The target is the SAV-6107-like HEPN domain-containing protein from Halonotius.

Target sequence: MSEDPKPLRNALERASDAFDAPPESLSFEPALDPSDTETAVVQLRTACRLLSACRSLREPGGYHASVVQLSFAAIEHSLESYARSRGETIGNSRAGRAKAFGRAAELGLVSETTAQRLKRLHRENREVARTRGTAAAAQHATAMFDLAVTVHNHVAETAALSQECSCDD

Starting minibinder: MKEKKKAGKNSKFSKEAEQAFKAFLFDMRQDIQEDAKEYKENGNDDDELRKLKRKMKTLMELVEEFSSAFPGSTSDEIKKLIKV

The two are predicted to dock like this:
């Protein structure tokens, strides 16, 4: 069983804690339109551009909802990048997005426990449409951005694609 | 000459960040459109309507933030994203 990097575990824990008082709504998460391309590099660079947007929006503050949603999108593209680097396609159906996190564990990116926590976080918060106030929204945005960066870096390192995207410049 | 990566000195939003955010908004609107079509074709389930409304409310919030962040890029096409 592969060991998850400590920064990833810590970022996931902080993100989970930031959302720890969720409403009890159940999420029926349809998959987004399949816009996957052919290569792991294209997906990684798409995630990188989304993270660059998050970084820009974080500097002035006040764009917390956008940072949260773009961070989830960056995670989705990062997971697809990893799958593609292993010769797999997760799929772009509603079911494909729902199983992306489990596929990541099957392919050795993260432990099964981490995959299930990521899946729960995504399902419960990708569809939350309300702002909790400025302090809570800022907390959510910071935690989600840190998580998305950590996932992206972990994919780039694990798939040996770090030279293909320089999101931390 | 081209300048790269100013270390936080001038935190203007990059054109690349604007395009990534805009592309995300259009993708999200397309997802909502597809969900609305399925809602109508699959018997108008109240739970699906509720989720659709939440997604639309989220999109409206994101469009508002985009317009604030990129006021020169707020066009008729962006405003159409929240019509329905």
């Amino acid at each position: 069983m592969s060991e998850d990097p400590k920064p990833l575990r810590n970022a996931l824990e902080r993100a989970s804690d930031a959302f720890d008082a969720p409403p009890e709504s159940l999420s029926f998460e349809p998959a987004l339109d399949p816009s996957d391309t052919e290569t792991a590099v294209v997906q990684l660079r798409t995630a990188c551009r989304l993270l660059s947007a998050c970084r820009s929006l974080r500097e002035p503050g006040g764009y917390h909802a956008s940072v949260v949603q773009l961070s989830f999108a960056a995670i989705e593209h990062s997971l697809e990048s990893y799958a593609r680097s292993r010769g797999e396609t997760i799929g772009n159906s509603r079911a494909g997005r729902a199983k992306a996190f489990g596929r990541a564990a099957e392919l050795g990116l993260v432990s099964e426990t981490t995959a299930q926590r990521l899946k729960r976080l995504h399902r419960e918060n990708r569809e939350v449409a309300r702002t909790r106030g400025t302090a809570a929204a800022a907390q959510h945005a910071t935690a989600m951005f840190d998580l998305a960066v950590t996932v992206h870096n972990h994919v780039a390192e694990t798939a040996a694609l770090s030279q293909e995207c320089s999101c931390d410049d | 000459m081209k300048e790269k990566k100013k270390a936080g000195k001038n935190s203007k939003f990059s054109k690349e960040a604007e395009q990534a955010f805009k592309a995300f908004l259009f993708d999200m609107r397309q997802d909502i459109q597809e969900d609305a079509k399925e809602y109508k074709e699959n018997g108008n389930d109240d739970d699906e309507l509720r989720k659709l409304k939440r997604k639309m409310k989220t999109l409206m919030e994101l469009v508002e933030e985009f317009s604030s962040a990129f006021p020169g890029s707020t066009s008729d096409e962006i405003k159409k994203l929240i019509k329905v």

All structures and effects on binding here are computed, and none has been measured.

## Candidate 1: Lys51, Arg54, Glu65

We begin with histidine in place of Lys51, alanine in place of Arg54 and arginine in place of Glu65, all on the binder's second helix. The first two only graze the target near Glu127, while Glu65 rests against the target's Tyr63 and Ala65 and hydrogen-bonds to its Ser66.

The predicted effect is strongly negative, and no reliable pose emerges. Losing those hydrogen bonds is a plausible cause, though the edits cannot be separated. The starting sequence remains our working design.

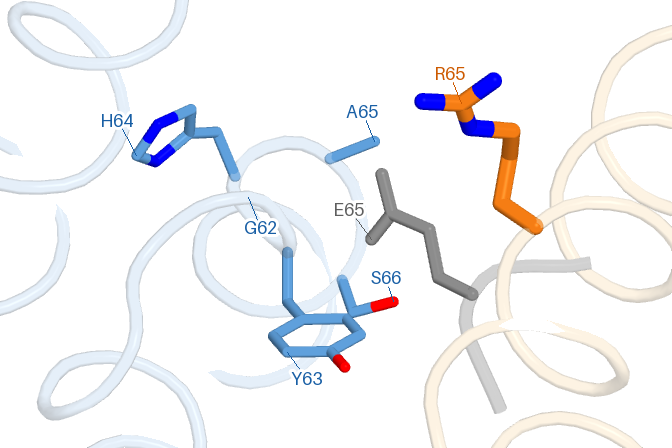
Arginine in place of Glu65, overlaid on the earlier pose by target Tyr63 to Ser66, with the old side chain gray, the new orange and the target blue. Throughout, dashed lines are the polar contacts of just the one model drawn; the description keeps to bonds found in a majority of the models.

## Candidate 2: Ser11, Ser14, Glu65

Next come threonine in place of Ser11, asparagine in place of Ser14 and isoleucine in place of Glu65. Both serines are loop residues without lasting target contact; Glu65 bonds to the target's Ser66.

This is expected to reduce affinity sharply, and the binder cannot be placed with confidence. Isoleucine's side chain forms no hydrogen bonds, which again casts suspicion on position 65.

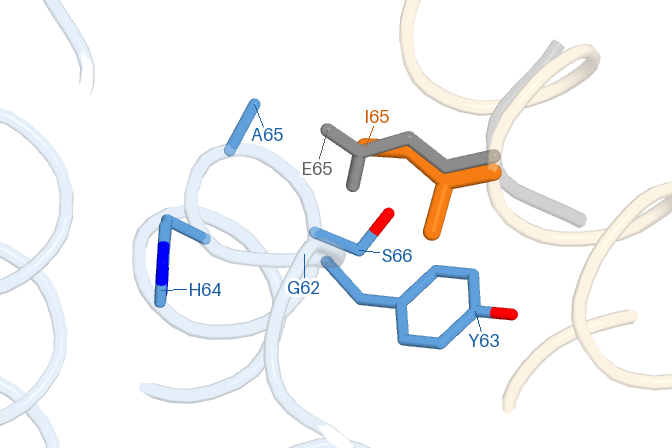
Isoleucine in place of Glu65, overlaid on the earlier pose by target Tyr63 to Ser66.

## Candidate 3: Lys57

Now take methionine in place of Lys57, a second-helix residue lying against the target's Ala129.

Predicted affinity is essentially unchanged. The pose shifts and methionine makes no stable contact, so this one appears dispensable. We keep the lysine.

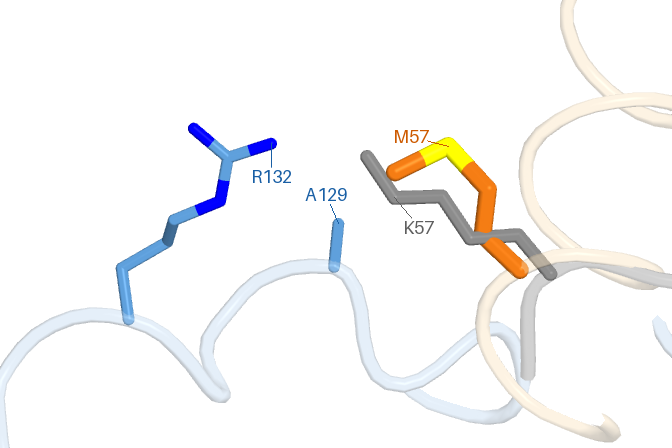
Methionine in place of Lys57, with target Ala129 and Arg132.

## Candidate 4: Lys5

Here we have glutamate in place of Lys5, a loop residue with no persistent target contact.

The predicted effect is neutral, and the edit is not kept. Glutamate also stays unengaged, which probably explains why reversing the charge matters little. The binder shifts, and its Lys57 leaves the target's Ala129.

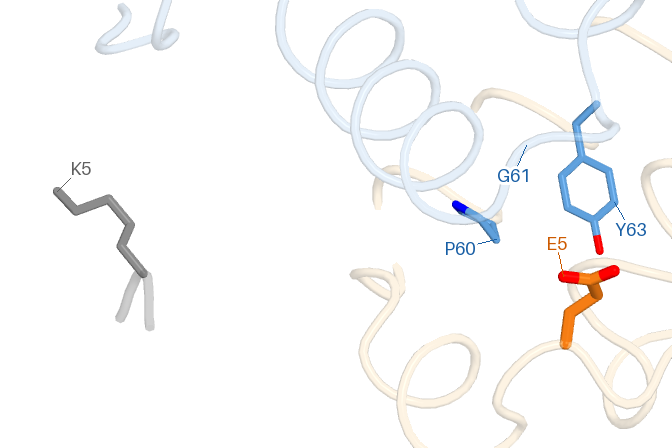
Glutamate in place of Lys5, with target Pro60, Gly61 and Tyr63.

## Candidate 5: Lys5, Ser68, Ala69

Consider asparagine in place of Lys5, glycine in place of Ser68 and glutamate in place of Ala69. The lysine is unengaged, but the other two touch the target's Tyr63 from the second helix, Ser68 with a hydrogen bond.

The modelled interface deteriorates severely, leaving no dependable pose. Glycine may loosen the helix, and glutamate may be too large beside the tyrosine ring.

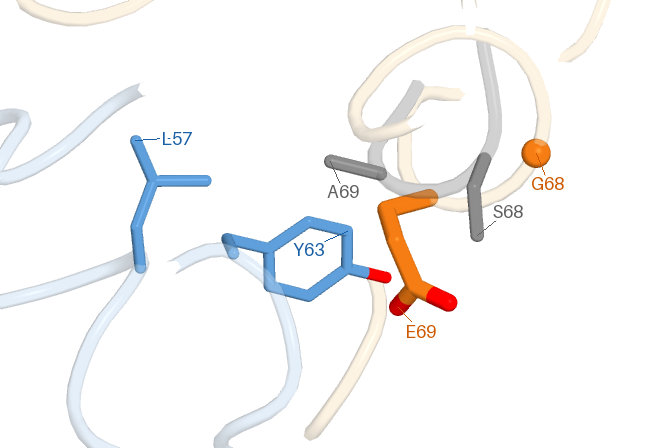
Glycine in place of Ser68 and glutamate in place of Ala69, overlaid on the earlier pose by target Leu57 and Tyr63.

## Candidate 6: Glu16, Asp31, Glu65

This candidate has histidine in place of Glu16, serine in place of Asp31 and threonine in place of Glu65. On the first helix, Glu16 touches the target's Arg49 and Asp31 has no regular partner. Glu65 bonds to the target's Ser66.

We see a large negative predicted effect and no trustworthy pose. Threonine can hydrogen-bond but may lack glutamate's reach. Each replacement of Glu65 has fared badly, although always alongside other edits.

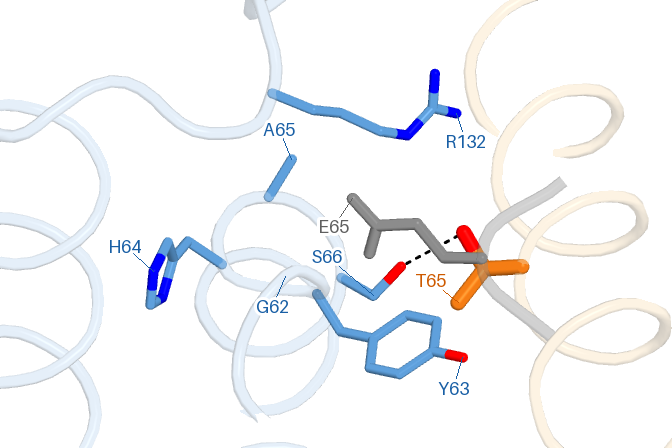
Threonine in place of Glu65, with target Gly62 to Ser66 and Arg132.

## Candidate 7: Phe24

What about methionine in place of Phe24? This first-helix ring covers the target's Gln69, Leu70 and Ala73.

Expected affinity stays about level, so phenylalanine remains. Methionine holds Gln69 and Leu70 but misses Ala73, and the binder's Phe21, Lys57 and Thr58 lose some contact as the pose moves. A flexible hydrophobic chain seems an adequate substitute.

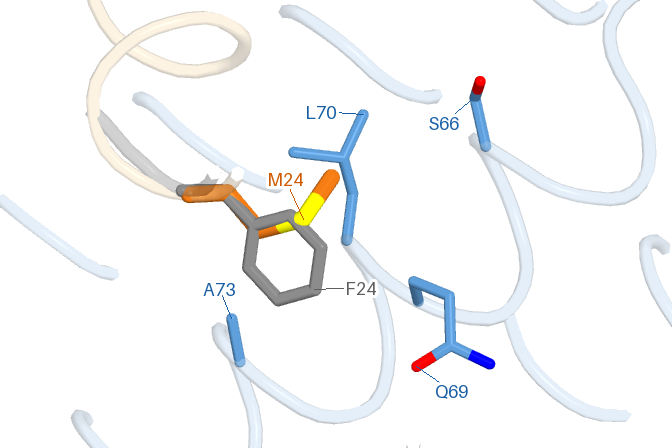
Methionine in place of Phe24, with target Ser66, Gln69, Leu70 and Ala73.

## Candidate 8: Ala69

Now for valine in place of Ala69, which sits against the target's Tyr63.

The edit is expected to reduce affinity greatly. Valine still touches Tyr63, but the binder moves. Its Phe21 leaves the target's Leu57 and Ser66, and its Glu38 loses a salt bridge to Arg94. New bridges from binder Asp27 to target Arg97 and binder Asp31 to target Arg94 do not compensate, nor does binder Phe66 reaching Leu57. Position 69 probably has little spare room.

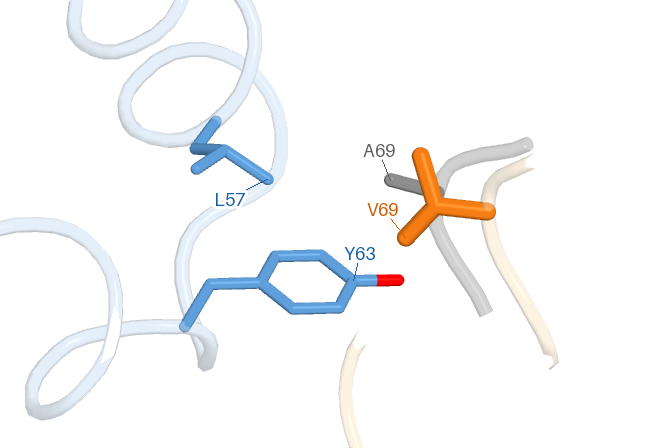
Valine in place of Ala69, with target Leu57 and Tyr63.

## Candidate 9: Thr58, Glu61, Ala69

On the second helix we put tyrosine in place of Thr58, phenylalanine in place of Glu61 and tyrosine in place of Ala69. The originals touch, respectively, the target's Gln69 and Ala129, its Ala65, and its Tyr63.

The modelled interface deteriorates badly, with no credible pose. The rings probably overcrowd this face, and enlarging Ala69 is already suspect.

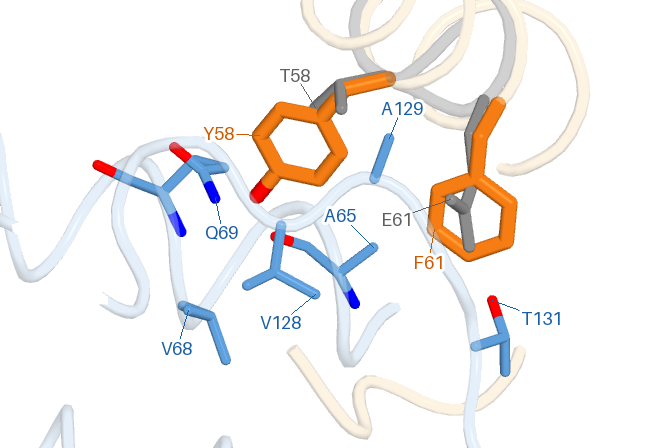
Tyrosine in place of Thr58 and phenylalanine in place of Glu61, overlaid on the earlier pose by target Ala65, Gln69 and Ala129.

## Candidate 10: Phe21

Next is tryptophan in place of Phe21, which reaches from the first helix to the target's Leu57, Ser66 and Leu70.

The predicted effect is negative. Tryptophan keeps those partners, but the binder's Lys57, Glu65 and Ser68 each lose packing. The larger ring may push the second helix out of position.

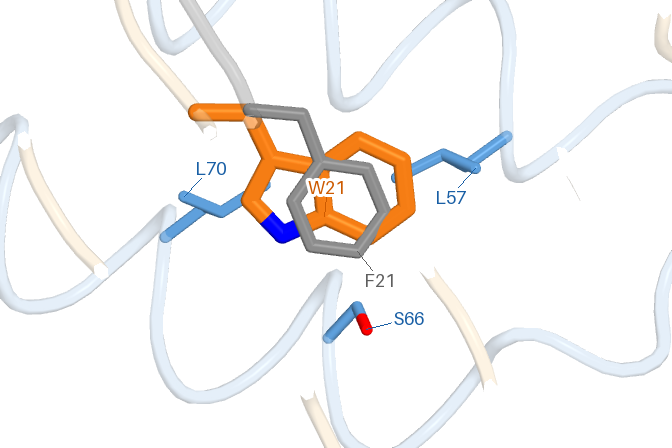
Tryptophan in place of Phe21, with target Leu57, Ser66 and Leu70.

## Candidate 11: Glu16

Suppose we have arginine in place of Glu16, next to the target's Arg49.

Predicted affinity hardly moves, and we keep glutamate. Arginine still touches Arg49 despite their like charges. In the shifted pose, binder Phe13 and Ala17 gain target Asp169 and Ser52 respectively, while binder Glu65 loses its packing on target Ala65. Charge here seems to matter little.

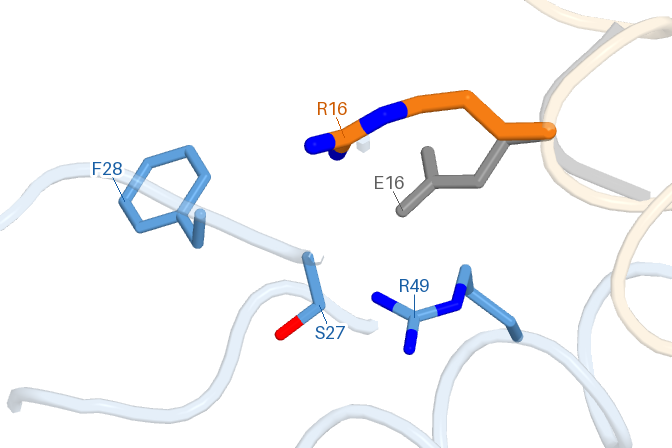
Arginine in place of Glu16, with target Ser27, Phe28 and Arg49.

## Candidate 12: Phe13, Phe21, Leu62

Here are isoleucine in place of Phe13, glutamate in place of Phe21 and alanine in place of Leu62. From its loop, Phe13 touches the target's Ser56. Phe21 meets the target's Leu57, Ser66 and Leu70, and Leu62, on the second helix, its Ala65, Ser66 and Gln69.

A steep drop in affinity is expected, and the pose becomes uncertain. Burying a charge among leucines and shrinking Leu62 could each be costly.

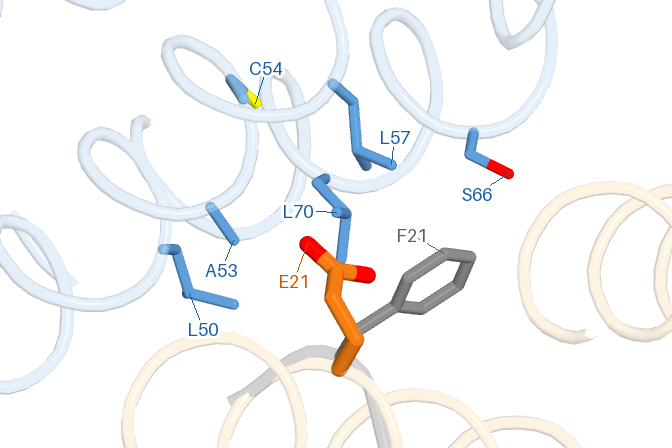
Glutamate in place of Phe21, overlaid on the earlier pose by target Leu57, Ser66 and Leu70.

## Candidate 13: Leu62

Now a single edit: tyrosine in place of Leu62, against the target's helix at Ala65, Ser66 and Gln69.

The predicted effect is heavily negative, with no settled pose. A long, rigid ring probably cannot fit where leucine does.

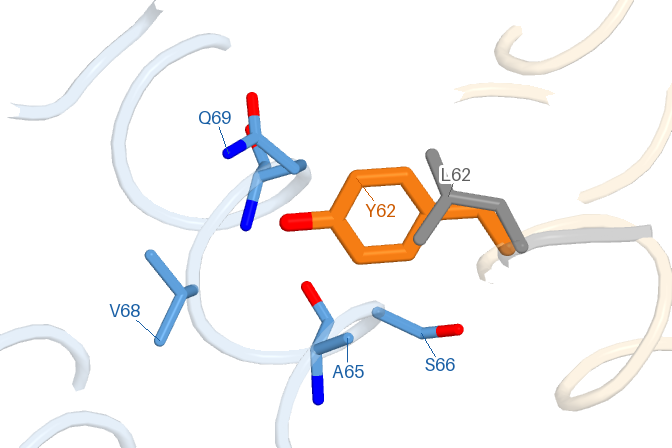
Tyrosine in place of Leu62, overlaid on the earlier pose by target Ala65, Ser66, Val68 and Gln69.

## Candidate 14: Ala17

On the first helix, we try valine in place of Ala17, which touches the target's Ala53.

The modelled interface improves, and this becomes the working design. Valine keeps Ala53 and reaches the target's Leu57, probably filling hydrophobic space that alanine leaves open. As the pose adjusts, binder Phe13 gains target Tyr63. The gain survives the loss of binder Ser68's hydrogen bond to Tyr63, Phe21's contact with Leu70 and Lys57's with Ala129.

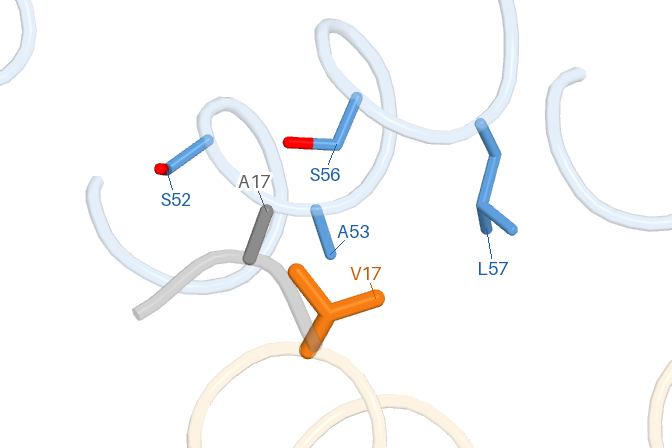
Valine in place of Ala17, with target Ser52, Ala53, Ser56 and Leu57.

## Candidate 15: Glu34, Lys37, Lys55

With Val17 retained, we add alanine in place of Glu34, histidine in place of Lys37 and proline in place of Lys55. In the working design, first-helix Glu34 forms a salt bridge with the target's Arg94, Lys37 is unengaged, and second-helix Lys55 brushes the target's Glu127.

These edits are expected to reduce affinity substantially. Proline touches Glu127, but neither alanine nor histidine engages, and binder Val17 slips off target Leu57. The missing salt bridge and a proline-distorted helix are both plausible causes.

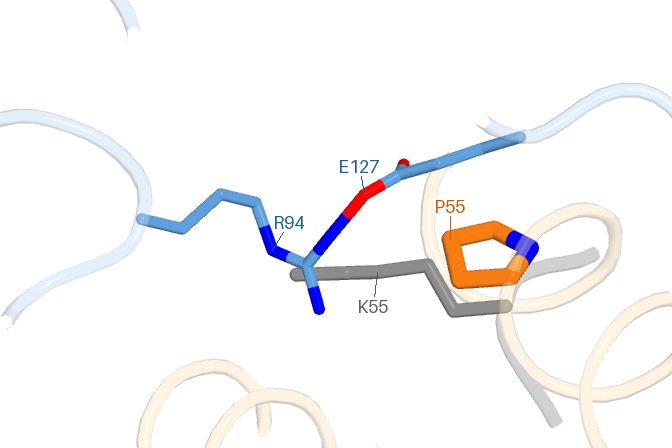
Proline in place of Lys55, with target Arg94 and Glu127.

## Candidate 16: Leu62

Now take phenylalanine in place of Leu62, which still contacts the target's Ala65, Ser66 and Gln69.

Again the modelled interface deteriorates drastically, and no convincing pose is found. Since phenylalanine lacks tyrosine's hydroxyl, the ring's size and shape are the likelier problem.

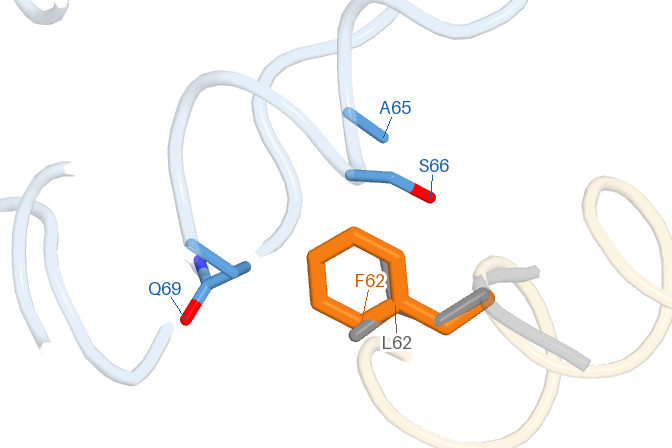
Phenylalanine in place of Leu62, overlaid on the earlier pose by target Ala65, Ser66 and Gln69.

## Candidate 17: Phe13, Lys40, Asn44

This one carries methionine in place of Phe13, arginine in place of Lys40 and lysine in place of Asn44. Phe13 now spans the target's Ser56, Leu57, Pro60 and Tyr63; the others have no lasting contact.

Predicted affinity falls. Positions 40 and 44 stay unengaged, while methionine keeps only Ser56 and Leu57. Binder Val17 loses target Leu57, though Phe21 regains Leu70. The ring's broader coverage may be what is missed.

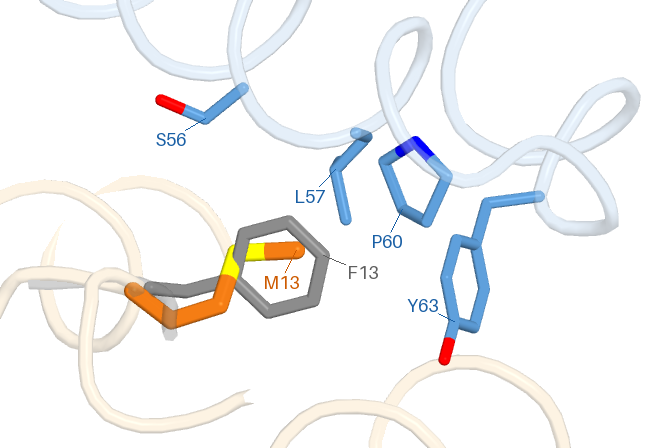
Methionine in place of Phe13, with target Ser56, Leu57, Pro60 and Tyr63.

## Candidate 18: Lys51, Arg54, Thr58

Along the second helix go isoleucine in place of Lys51, asparagine in place of Arg54 and isoleucine in place of Thr58. Lys51 has no stable contact, Arg54 skims the target's Glu127, and Thr58 touches its Gln69 and Ala129.

The combination is expected to enhance affinity and becomes the working design. In the shifted pose, Ile51 lies against the target's Glu127. Asn54 hydrogen-bonds to that residue's backbone and touches Ala129, while Ile58 keeps threonine's partners and adds Arg126. Compact side chains seem to suit this stretch, though no single edit can take the credit.

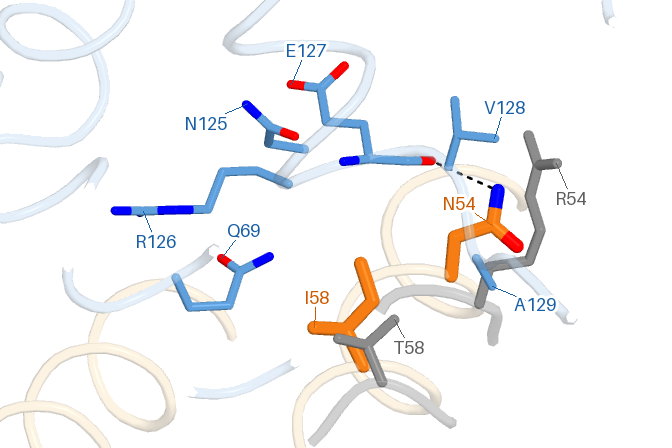
Asparagine in place of Arg54 and isoleucine in place of Thr58, with target Gln69 and Asn125 to Ala129.

## What the target wants

The best design overall carries Val17, Ile51, Asn54 and Ile58. Its modelled interface is confident and greatly improved over the start.

Final sequence: MKEKKKAGKNSKFSKEVEQAFKAFLFDMRQDIQEDAKEYKENGNDDDELRILKNKMKILMELVEEFSSAFPGSTSDEIKKLIKV

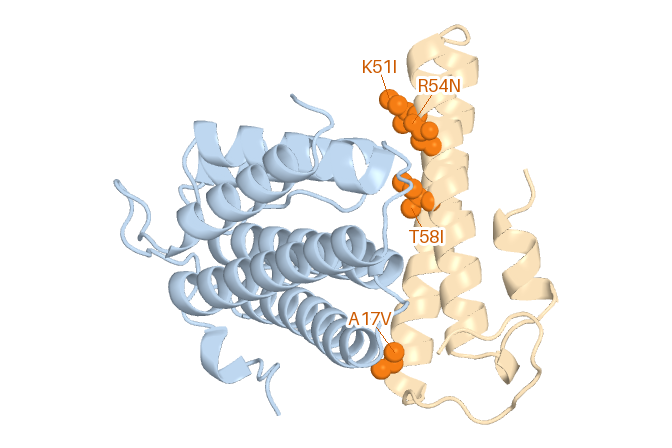
The final complex, with the target pale blue, the binder pale orange and the side chains that differ from the start as orange spheres.

The predictions favor a closely fitted hydrophobic surface over the target's Ala53, Leu57, Ser66 and Leu70. On the binder, that means valine at 17, phenylalanine at 21, leucine at 62, phenylalanine or methionine at 24, and probably phenylalanine at 13. Beside the target's Tyr63, they favor a small alanine at binder position 69 and, on less direct evidence, Glu65 bonding to the target's Ser66.

Against the target's Arg126 to Ala129, they favor Ile51, Asn54 and Ile58 as a set. Acidic residues suit the target's arginines in the final model, where binder Asp31 pairs with Arg97, and Asp35 and Glu38 with Arg94, though none is tested alone.

The predictions argue against aromatic rings at binder position 62, tryptophan at 21 and enlarging Ala69. From combined edits only, they also caution against replacing Glu65, putting a charge at 21 or placing proline in the second helix.